# Nanobody swaps against a Brevibacillus HPr protein

The target is an HPr family phosphocarrier protein from Brevibacillus.

Target sequence: MRMKKRLSITLRRALEPERMRNIVAKANQFDSYILIEHQNVQINAKSRLSTFGFFGAKQGETIVISAAGADAEEALEDLRSFLASE

Starting nanobody, numbered sequentially along the chain: QVQLVESGGGPVEAGGSLRLSCAASGRTSGIYTMAWFRQAPGKEREFLSVLLWKYGEASIADSVKGRFTMSRDPAKITVYLQMNGLKPEDTAVYYCAALKRGFADADQLRRNVDDWGQGTQVTVSS

The predicted pose of the binder on its target:
Amino acid sequence: MRMKKRLSITLRRALEPERMRNIVAKANQFDSYILIEHQNVQINAKSRLSTFGFFGAKQGETIVISAAGADAEEALEDLRSFLASE
Amino acid sequence: QVQLVESGGGPVEAGGSLRLSCAASGRTSGIYTMAWFRQAPGKEREFLSVLLWKYGEASIADSVKGRFTMSRDPAKITVYLQMNGLKPEDTAVYYCAALKRGFADADQLRRNVDDWGQGTQVTVSS
Repeated sequence: MRMKKRLSITLRRALEPERMRNIVAKANQFDSYILIEHQNVQINAKSRLSTFGFFGAKQGETIVISAAGADAEEALEDLRSFLASE
Repeated sequence: QVQLVESGGGPVEAGGSLRLSCAASGRTSGIYTMAWFRQAPGKEREFLSVLLWKYGEASIADSVKGRFTMSRDPAKITVYLQMNGLKPEDTAVYYCAALKRGFADADQLRRNVDDWGQGTQVTVSS
């Protein structure tokens, strides 16, 4: 069964390289295809290379995370929790 | 425009090591990433590594992961490619690249390069 979910997050802190590494690691724990979008740039959240082209998302800015797959809702909730706790 | 000058190439025996340098000058403000590519005869330029200039963090292509590392010296506005365990298959012209724009993947990274160096030859003998 294929499920697609989307989530808007307003960042409490900038997405600096360390935070992006952690996002990539968490995204890779799930089977779903996960995308992160900011200011018309959309990347695969599981690809470290793609995250190098996606930087500069600042405190107070909004990103959109989407996931497609059987564990999409779990993946989005885990990523939301991670971004909220920091 | 950014001027990029590679150095450190040359002949080397299989199993050996080389460190390439790429010094940047000119309009270097606004550089977001620096990258290394290589081009073997008759082949397209192959992505090797990219570094976030502001932070110094690098990502290495799977084909050379564990053998190559990328680093920078911000005081000299220079990036390095440390190459260990060299093989004849690593023979190529190595290019430094500077980008002031983002990218979604390695192919777009290559297409979005703002400035290329002239290249430095690495020749690995068996």

All structures and binding outcomes here are computed predictions, with no affinity measurements behind them.

## CDR2 and CDR3 around target Phe52

The binder's Val50 and Ser59, in CDR2, both rest against target Phe52. What happens with V50Q and S59T together?

Prediction: Binding weakens, and the mutant has no reliable pose. Polar glutamine may suit the aromatic ring less than valine does, but neither swap is isolated.

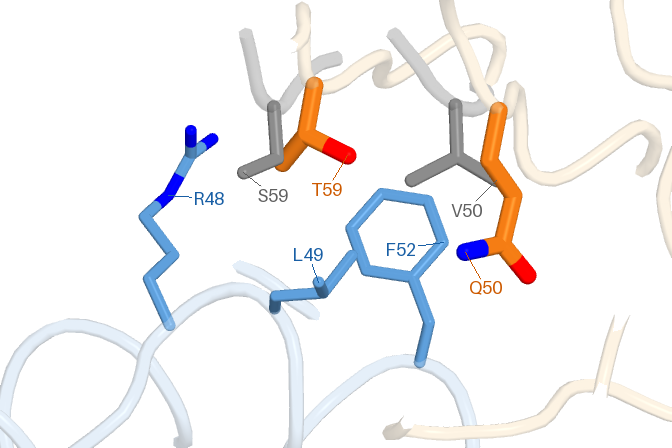
V50Q and S59T near target Arg48, Leu49 and Phe52, with old side chains gray, new ones orange and target residues blue. Only one of the repeated predictions is pictured each time, with dashes for its possible hydrogen bonds; only those that persist from model to model count as bonds in the text.

In CDR3, Gly102 grazes target Gly53, and the Ala104 backbone hydrogen-bonds to target Ser50. How does G102L with A104G fare?

Prediction: Predicted affinity decreases. The model cannot place this mutant confidently, so no contacts explain the loss.

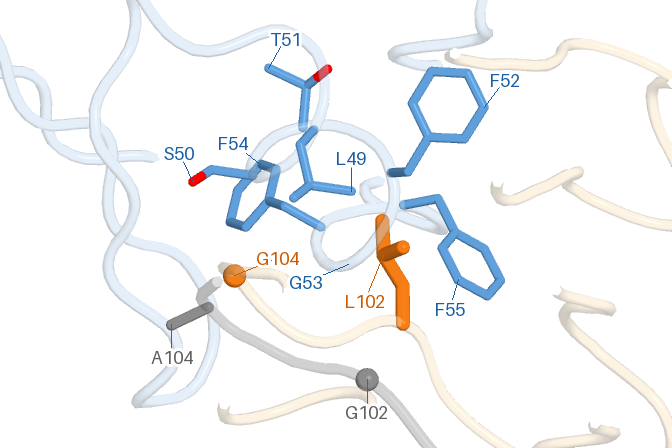
G102L and A104G laid onto the earlier pose, beside target residues Leu49 through Phe55.

What does G102L do alone, at that light contact with target Gly53?

Prediction: This swap is enough to weaken predicted binding, again with an uncertain pose. The loop may need glycine's small size or backbone freedom.

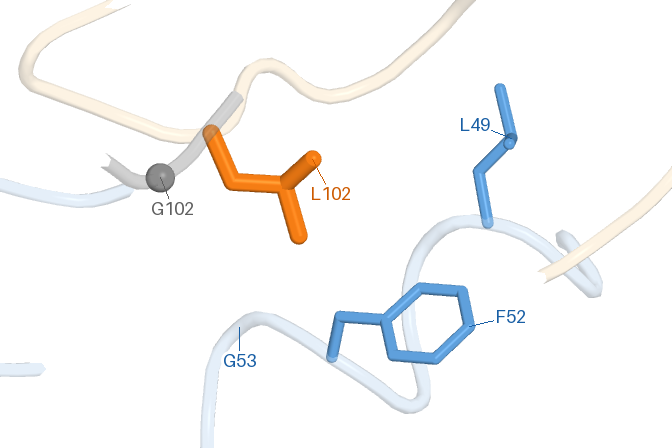
G102L near target Leu49, Phe52 and Gly53.

The binder's Phe103 lies against target Leu49, Phe52 and Gly53, while its Asp105 only brushes Leu49. What follows from F103N and D105L?

Prediction: The pair is predicted to destabilize the complex, and no dependable pose emerges. Losing the ring from a nonpolar patch is a plausible cause, though D105L may contribute.

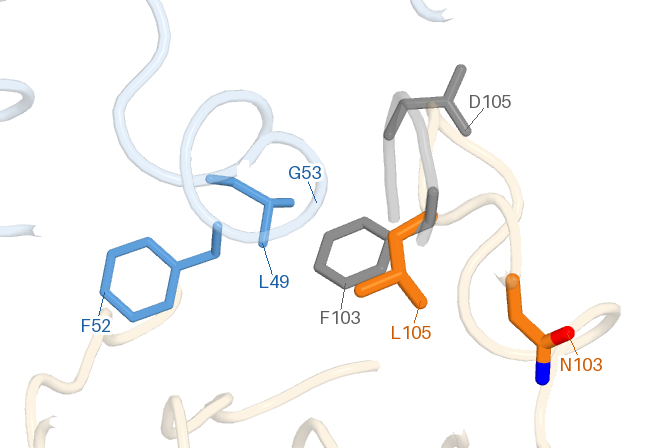
F103N and D105L laid onto the earlier pose, near target Leu49, Phe52 and Gly53.

In CDR2, Leu52 touches target Pro17, Phe52 and Phe55, and Ser59 touches target Phe52. What is the effect of L52R with S59F?

Prediction: Predicted affinity increases, making this the best design so far. Arg52 hydrogen-bonds to target Thr51, including its backbone, and stays against Phe52. Phe59 covers target Arg48, Leu49 and Phe52. The binder's Ala58 gains a backbone hydrogen bond to target Arg48, while its Tyr55 leaves target Glu16. Broader packing and new bonds could both help, and both swaps carry forward.

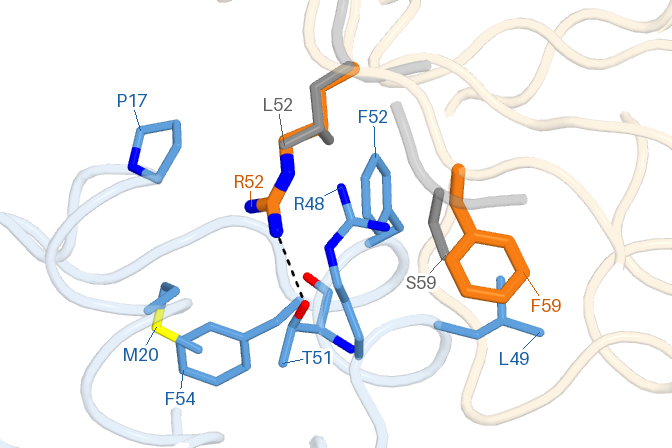
L52R and S59F among target Pro17, Arg48, Leu49, Thr51 and Phe52.

The binder's Phe59 now covers target Arg48, Leu49 and Phe52. Its Phe103 meets target Phe52 and Gly53, with a backbone-to-backbone hydrogen bond to Gly53. What if F59Y and F103Y add a hydroxyl to each ring?

Prediction: Relative to the best design so far, the mutant is predicted to weaken binding. Tyr59 keeps the same partners, but Tyr103 only skims its patch. The binder's Ala104 still touches target Ser50 but loses its hydrogen bond. These changes suggest trouble at position 103.

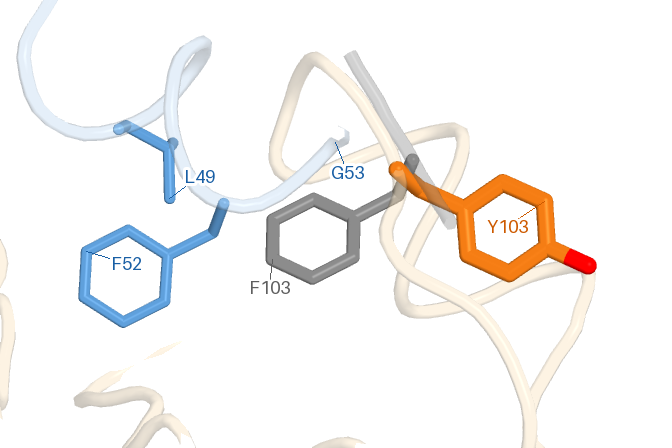
F103Y beside target Leu49, Phe52 and Gly53.

Arg101 in CDR3 makes only glancing contact with target Phe55. Does R101G matter?

Prediction: Predicted affinity is essentially unchanged, and Arg101 stays. Glycine makes similarly faint contact, so the long side chain probably adds little.

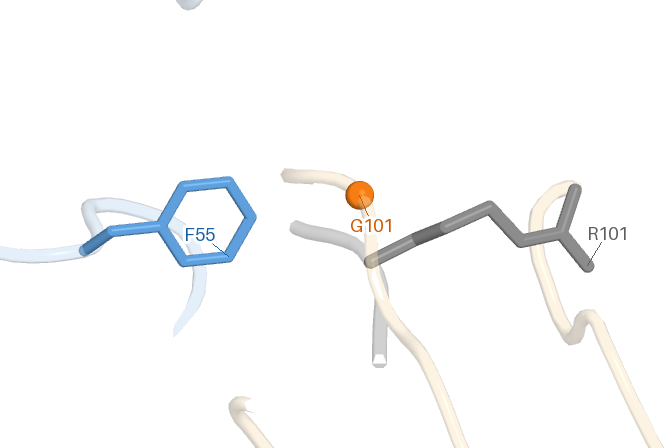
R101G near target Phe55.

The binder's Arg52 hydrogen-bonds to target Thr51 and leans on target Phe52. How does R52F compare?

Prediction: Modelled binding holds about level, and arginine is retained. The new ring contacts target Pro17 and Phe52, and the binder's Tyr55 regains target Glu16. This packing may offset the lost hydrogen bonds.

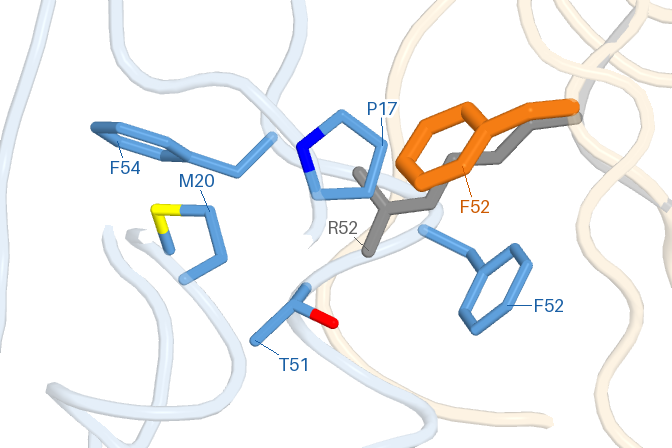
R52F among target Pro17, Met20, Thr51 and Phe52.

What does F103Y do by itself, where the binder's Phe103 sits against target Phe52 and bonds to the Gly53 backbone?

Prediction: The swap is predicted to destabilize the complex. Tyr103 hardly reaches the target, and hydrogen bonds disappear from the binder's Arg52 to target Thr51 and from its Ala104 to target Ser50, although Ala104 packs there instead. The hydroxyl probably fits poorly and shifts the loop.

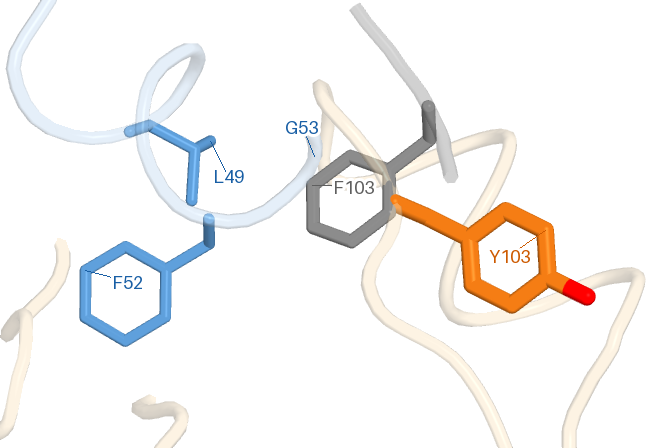
F103Y near target Leu49, Phe52 and Gly53.

## The target's arginines and the Phe55 loop

Glu57 in CDR2 forms salt bridges with target Arg21 and Arg48 and touches target Phe52. What comes of E57R?

Prediction: Predicted affinity decreases sharply, and the pose becomes unreliable. The swap removes the partner of two positive charges and probably adds repulsion.

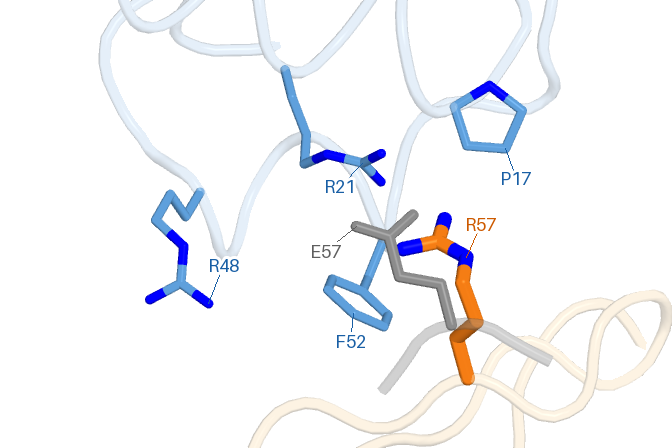
E57R near target Pro17, Arg21, Arg48 and Phe52.

Tyr32 in CDR1 now lies against target Phe54 and Phe55 and hydrogen-bonds to their backbone. How does Y32L fare?

Prediction: It is predicted to strengthen binding and joins the best design so far. Leu32 keeps only the packing against target Phe55. Fewer contacts do not explain a gain, though a smaller nonpolar side chain may fit this loop more easily.

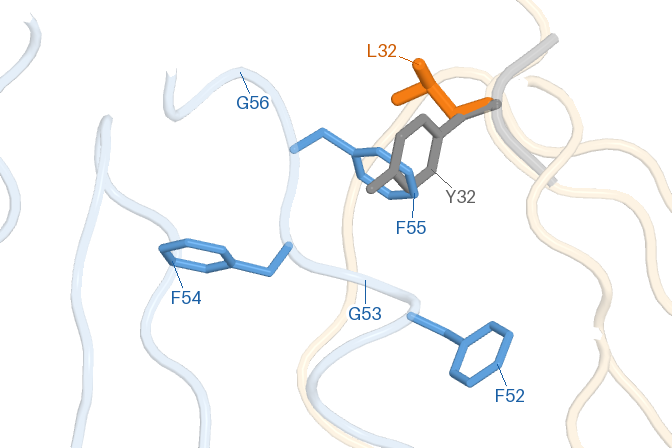
Y32L beside target residues Phe52 through Gly56.

What happens when E57W puts a large, neutral ring in place of the glutamate that pairs with target Arg21 and Arg48?

Prediction: The complex is predicted to be strongly destabilized. Trp57 touches only target Pro17. The binder's Arg52 gains target Phe55 but loses a hydrogen bond to Thr51, and the binder's Ala58 loses its bond to target Arg48. Bulk apparently cannot replace the charge.

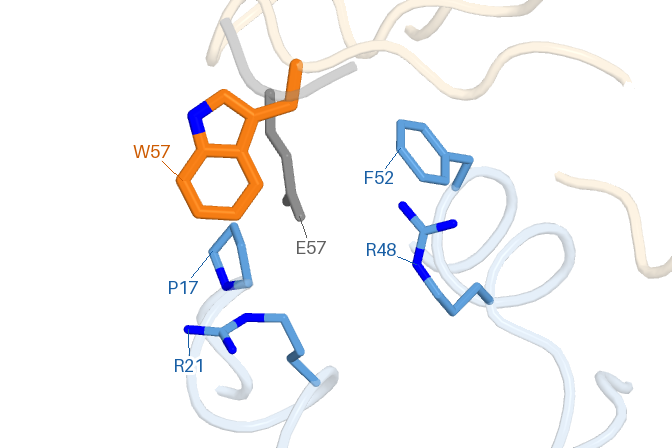
E57W near target Pro17, Arg21, Arg48 and Phe52.

## The target's Ser50 helix and neighboring strands

The binder's Phe59 and Phe103 both contact target Leu49 and Phe52, with the first also reaching Arg48 and the second Gly53. What do F59N and F103V do together?

Prediction: Modelled binding weakens greatly, with no trustworthy pose. Removing both rings probably strips much of the nonpolar packing, though their shares cannot be separated.

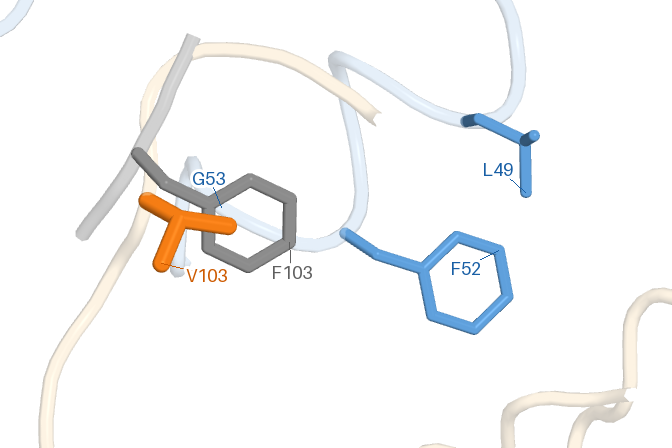
F103V near target Leu49, Phe52 and Gly53.

The binder's Ala104 contributes a backbone hydrogen bond to target Ser50. What is the effect of A104F?

Prediction: Predicted affinity increases substantially, and this becomes the best design so far. Phe104 keeps the bond and reaches target Leu35, Gln42, Ile43 and Asn44. Its ring likely buries a strand surface that alanine is too short to cover.

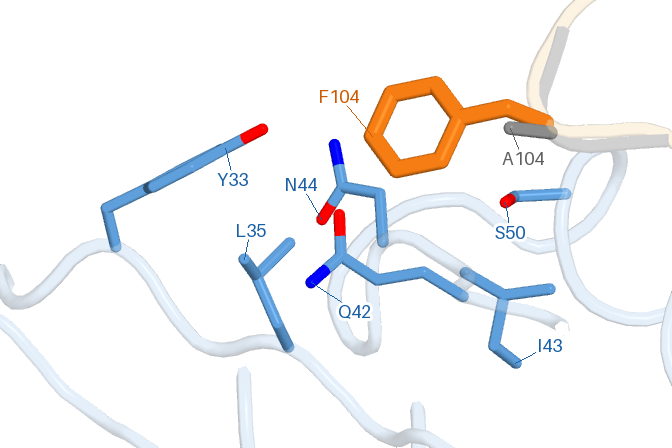
A104F with target Tyr33, Leu35, Gln42, Ile43, Asn44 and Ser50.

## Contacts across the three CDRs

Thr33 in CDR1 rests on target Phe55. What does T33E do?

Prediction: It is predicted to weaken binding severely, and the model finds no convincing pose. A longer, charged side chain is probably costly to bury against this ring.

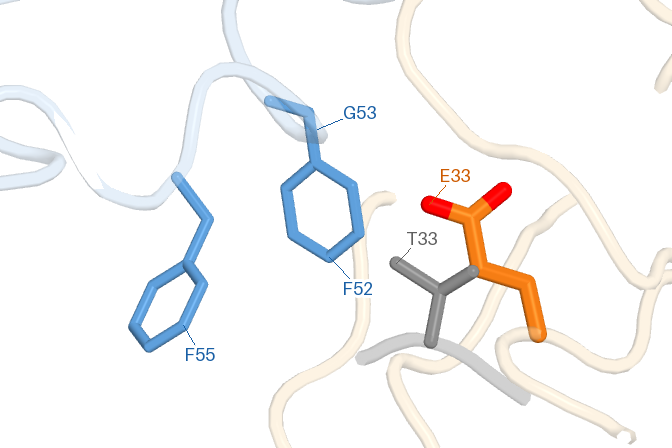
T33E near target Phe52, Gly53 and Phe55.

The binder's Arg52 still bonds to target Thr51 and touches target Phe52. How does R52F fare with Leu32 and Phe104 in place?

Prediction: This time predicted affinity decreases. The ring meets only target Phe52, and the binder's Thr33 loses target Phe55. Without the earlier Pro17 contact, little seems to offset the lost hydrogen bonds. A swap's effect can depend on the surrounding design.

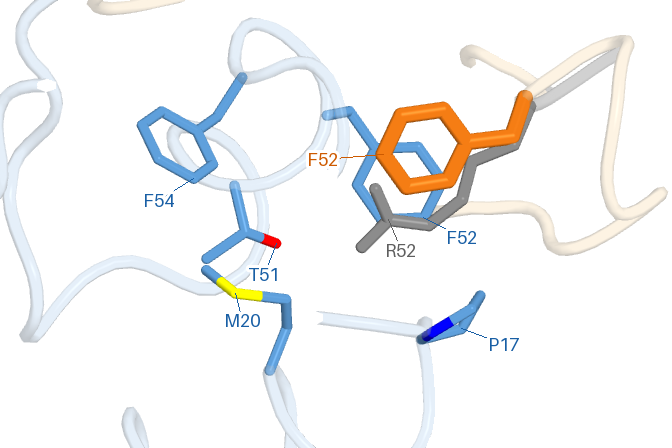
R52F beside target Pro17, Met20, Thr51 and Phe52.

The binder's Val50 sits against target Phe52. What follows from V50K?

Prediction: The swap is predicted to destabilize the complex markedly, leaving its pose in doubt. Together with the earlier glutamine mutant, this suggests that long polar side chains suit the site poorly.

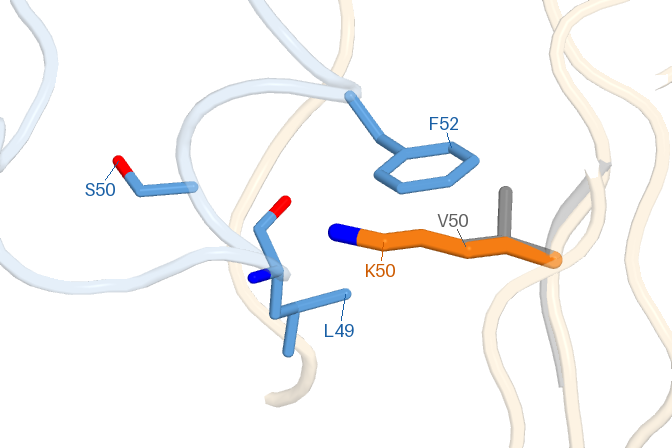
V50K laid onto the earlier pose, near target Leu49, Ser50 and Phe52.

The binder's Phe104 covers target Leu35, Gln42, Ile43 and Asn44 and bonds to Ser50. What does the larger ring of F104W do?

Prediction: Predicted affinity decreases steeply. Trp104 keeps all those contacts, but the neighboring Phe103 loses its backbone bond to target Gly53. The extra bulk may displace CDR3, although the contacts only partly explain so large a loss.

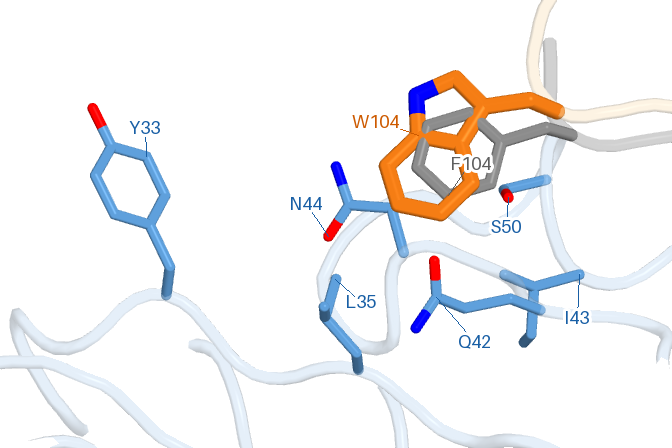
F104W with target Tyr33, Leu35, Gln42, Ile43, Asn44 and Ser50.

The binder's Glu57 bridges target Arg21 and Arg48 and touches Phe52. How does E57F fare?

Prediction: Binding is predicted to weaken greatly. Phe57 contacts target Pro17 and Phe52 but forms no salt bridges. As with tryptophan, the binder's Arg52 gains target Phe55, while hydrogen bonds to target Thr51 and Arg48 are lost. All three replacements point to a need for negative charge.

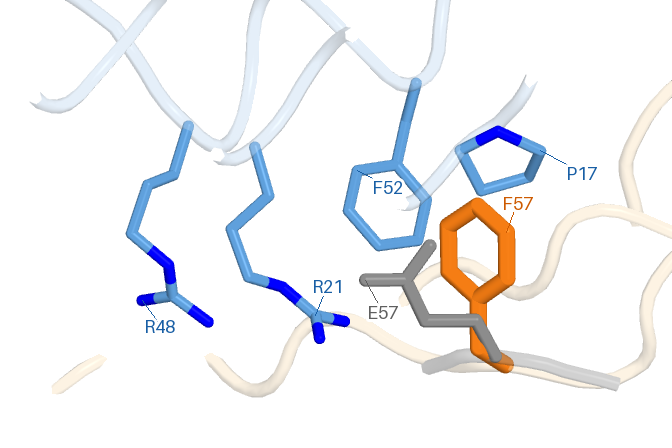
E57F near target Pro17, Arg21, Arg48 and Phe52.

## What the target wants from a binder

The best design overall carries Y32L, L52R, S59F and A104F. It has a confidently modelled interface and is predicted to bind far more strongly than the starting nanobody.

Final sequence: QVQLVESGGGPVEAGGSLRLSCAASGRTSGILTMAWFRQAPGKEREFLSVLRWKYGEAFIADSVKGRFTMSRDPAKITVYLQMNGLKPEDTAVYYCAALKRGFFDADQLRRNVDDWGQGTQVTVSS

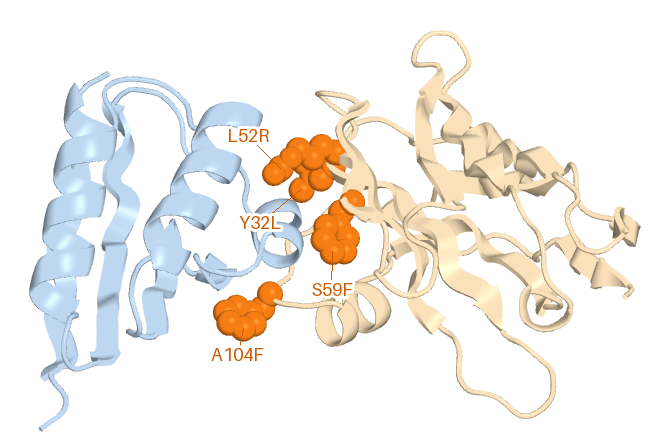
The whole final complex, with the target pale blue, the binder pale orange and side chains that differ from the start as orange spheres.

The predictions favor nonpolar packing around target Leu49 and Phe52, supplied by the binder's Phe47, Val50, Phe59 and Phe103. They favor Glu57 opposite the target's two arginines and, in the final design, Arg52 bonding to target Thr51. Phenylalanine at binder position 104 covers the target's strands, while Leu32 and Thr33 suit target Phe55. Backbone hydrogen bonds from binder positions 58, 103 and 104 complete the interface.

The predictions disfavor losing the acid at binder position 57, adding the tested charges at 33 or 50, and replacing Gly102 with leucine. Ring choice also matters: phenylalanine is favored over tyrosine at 103 and over tryptophan at 104.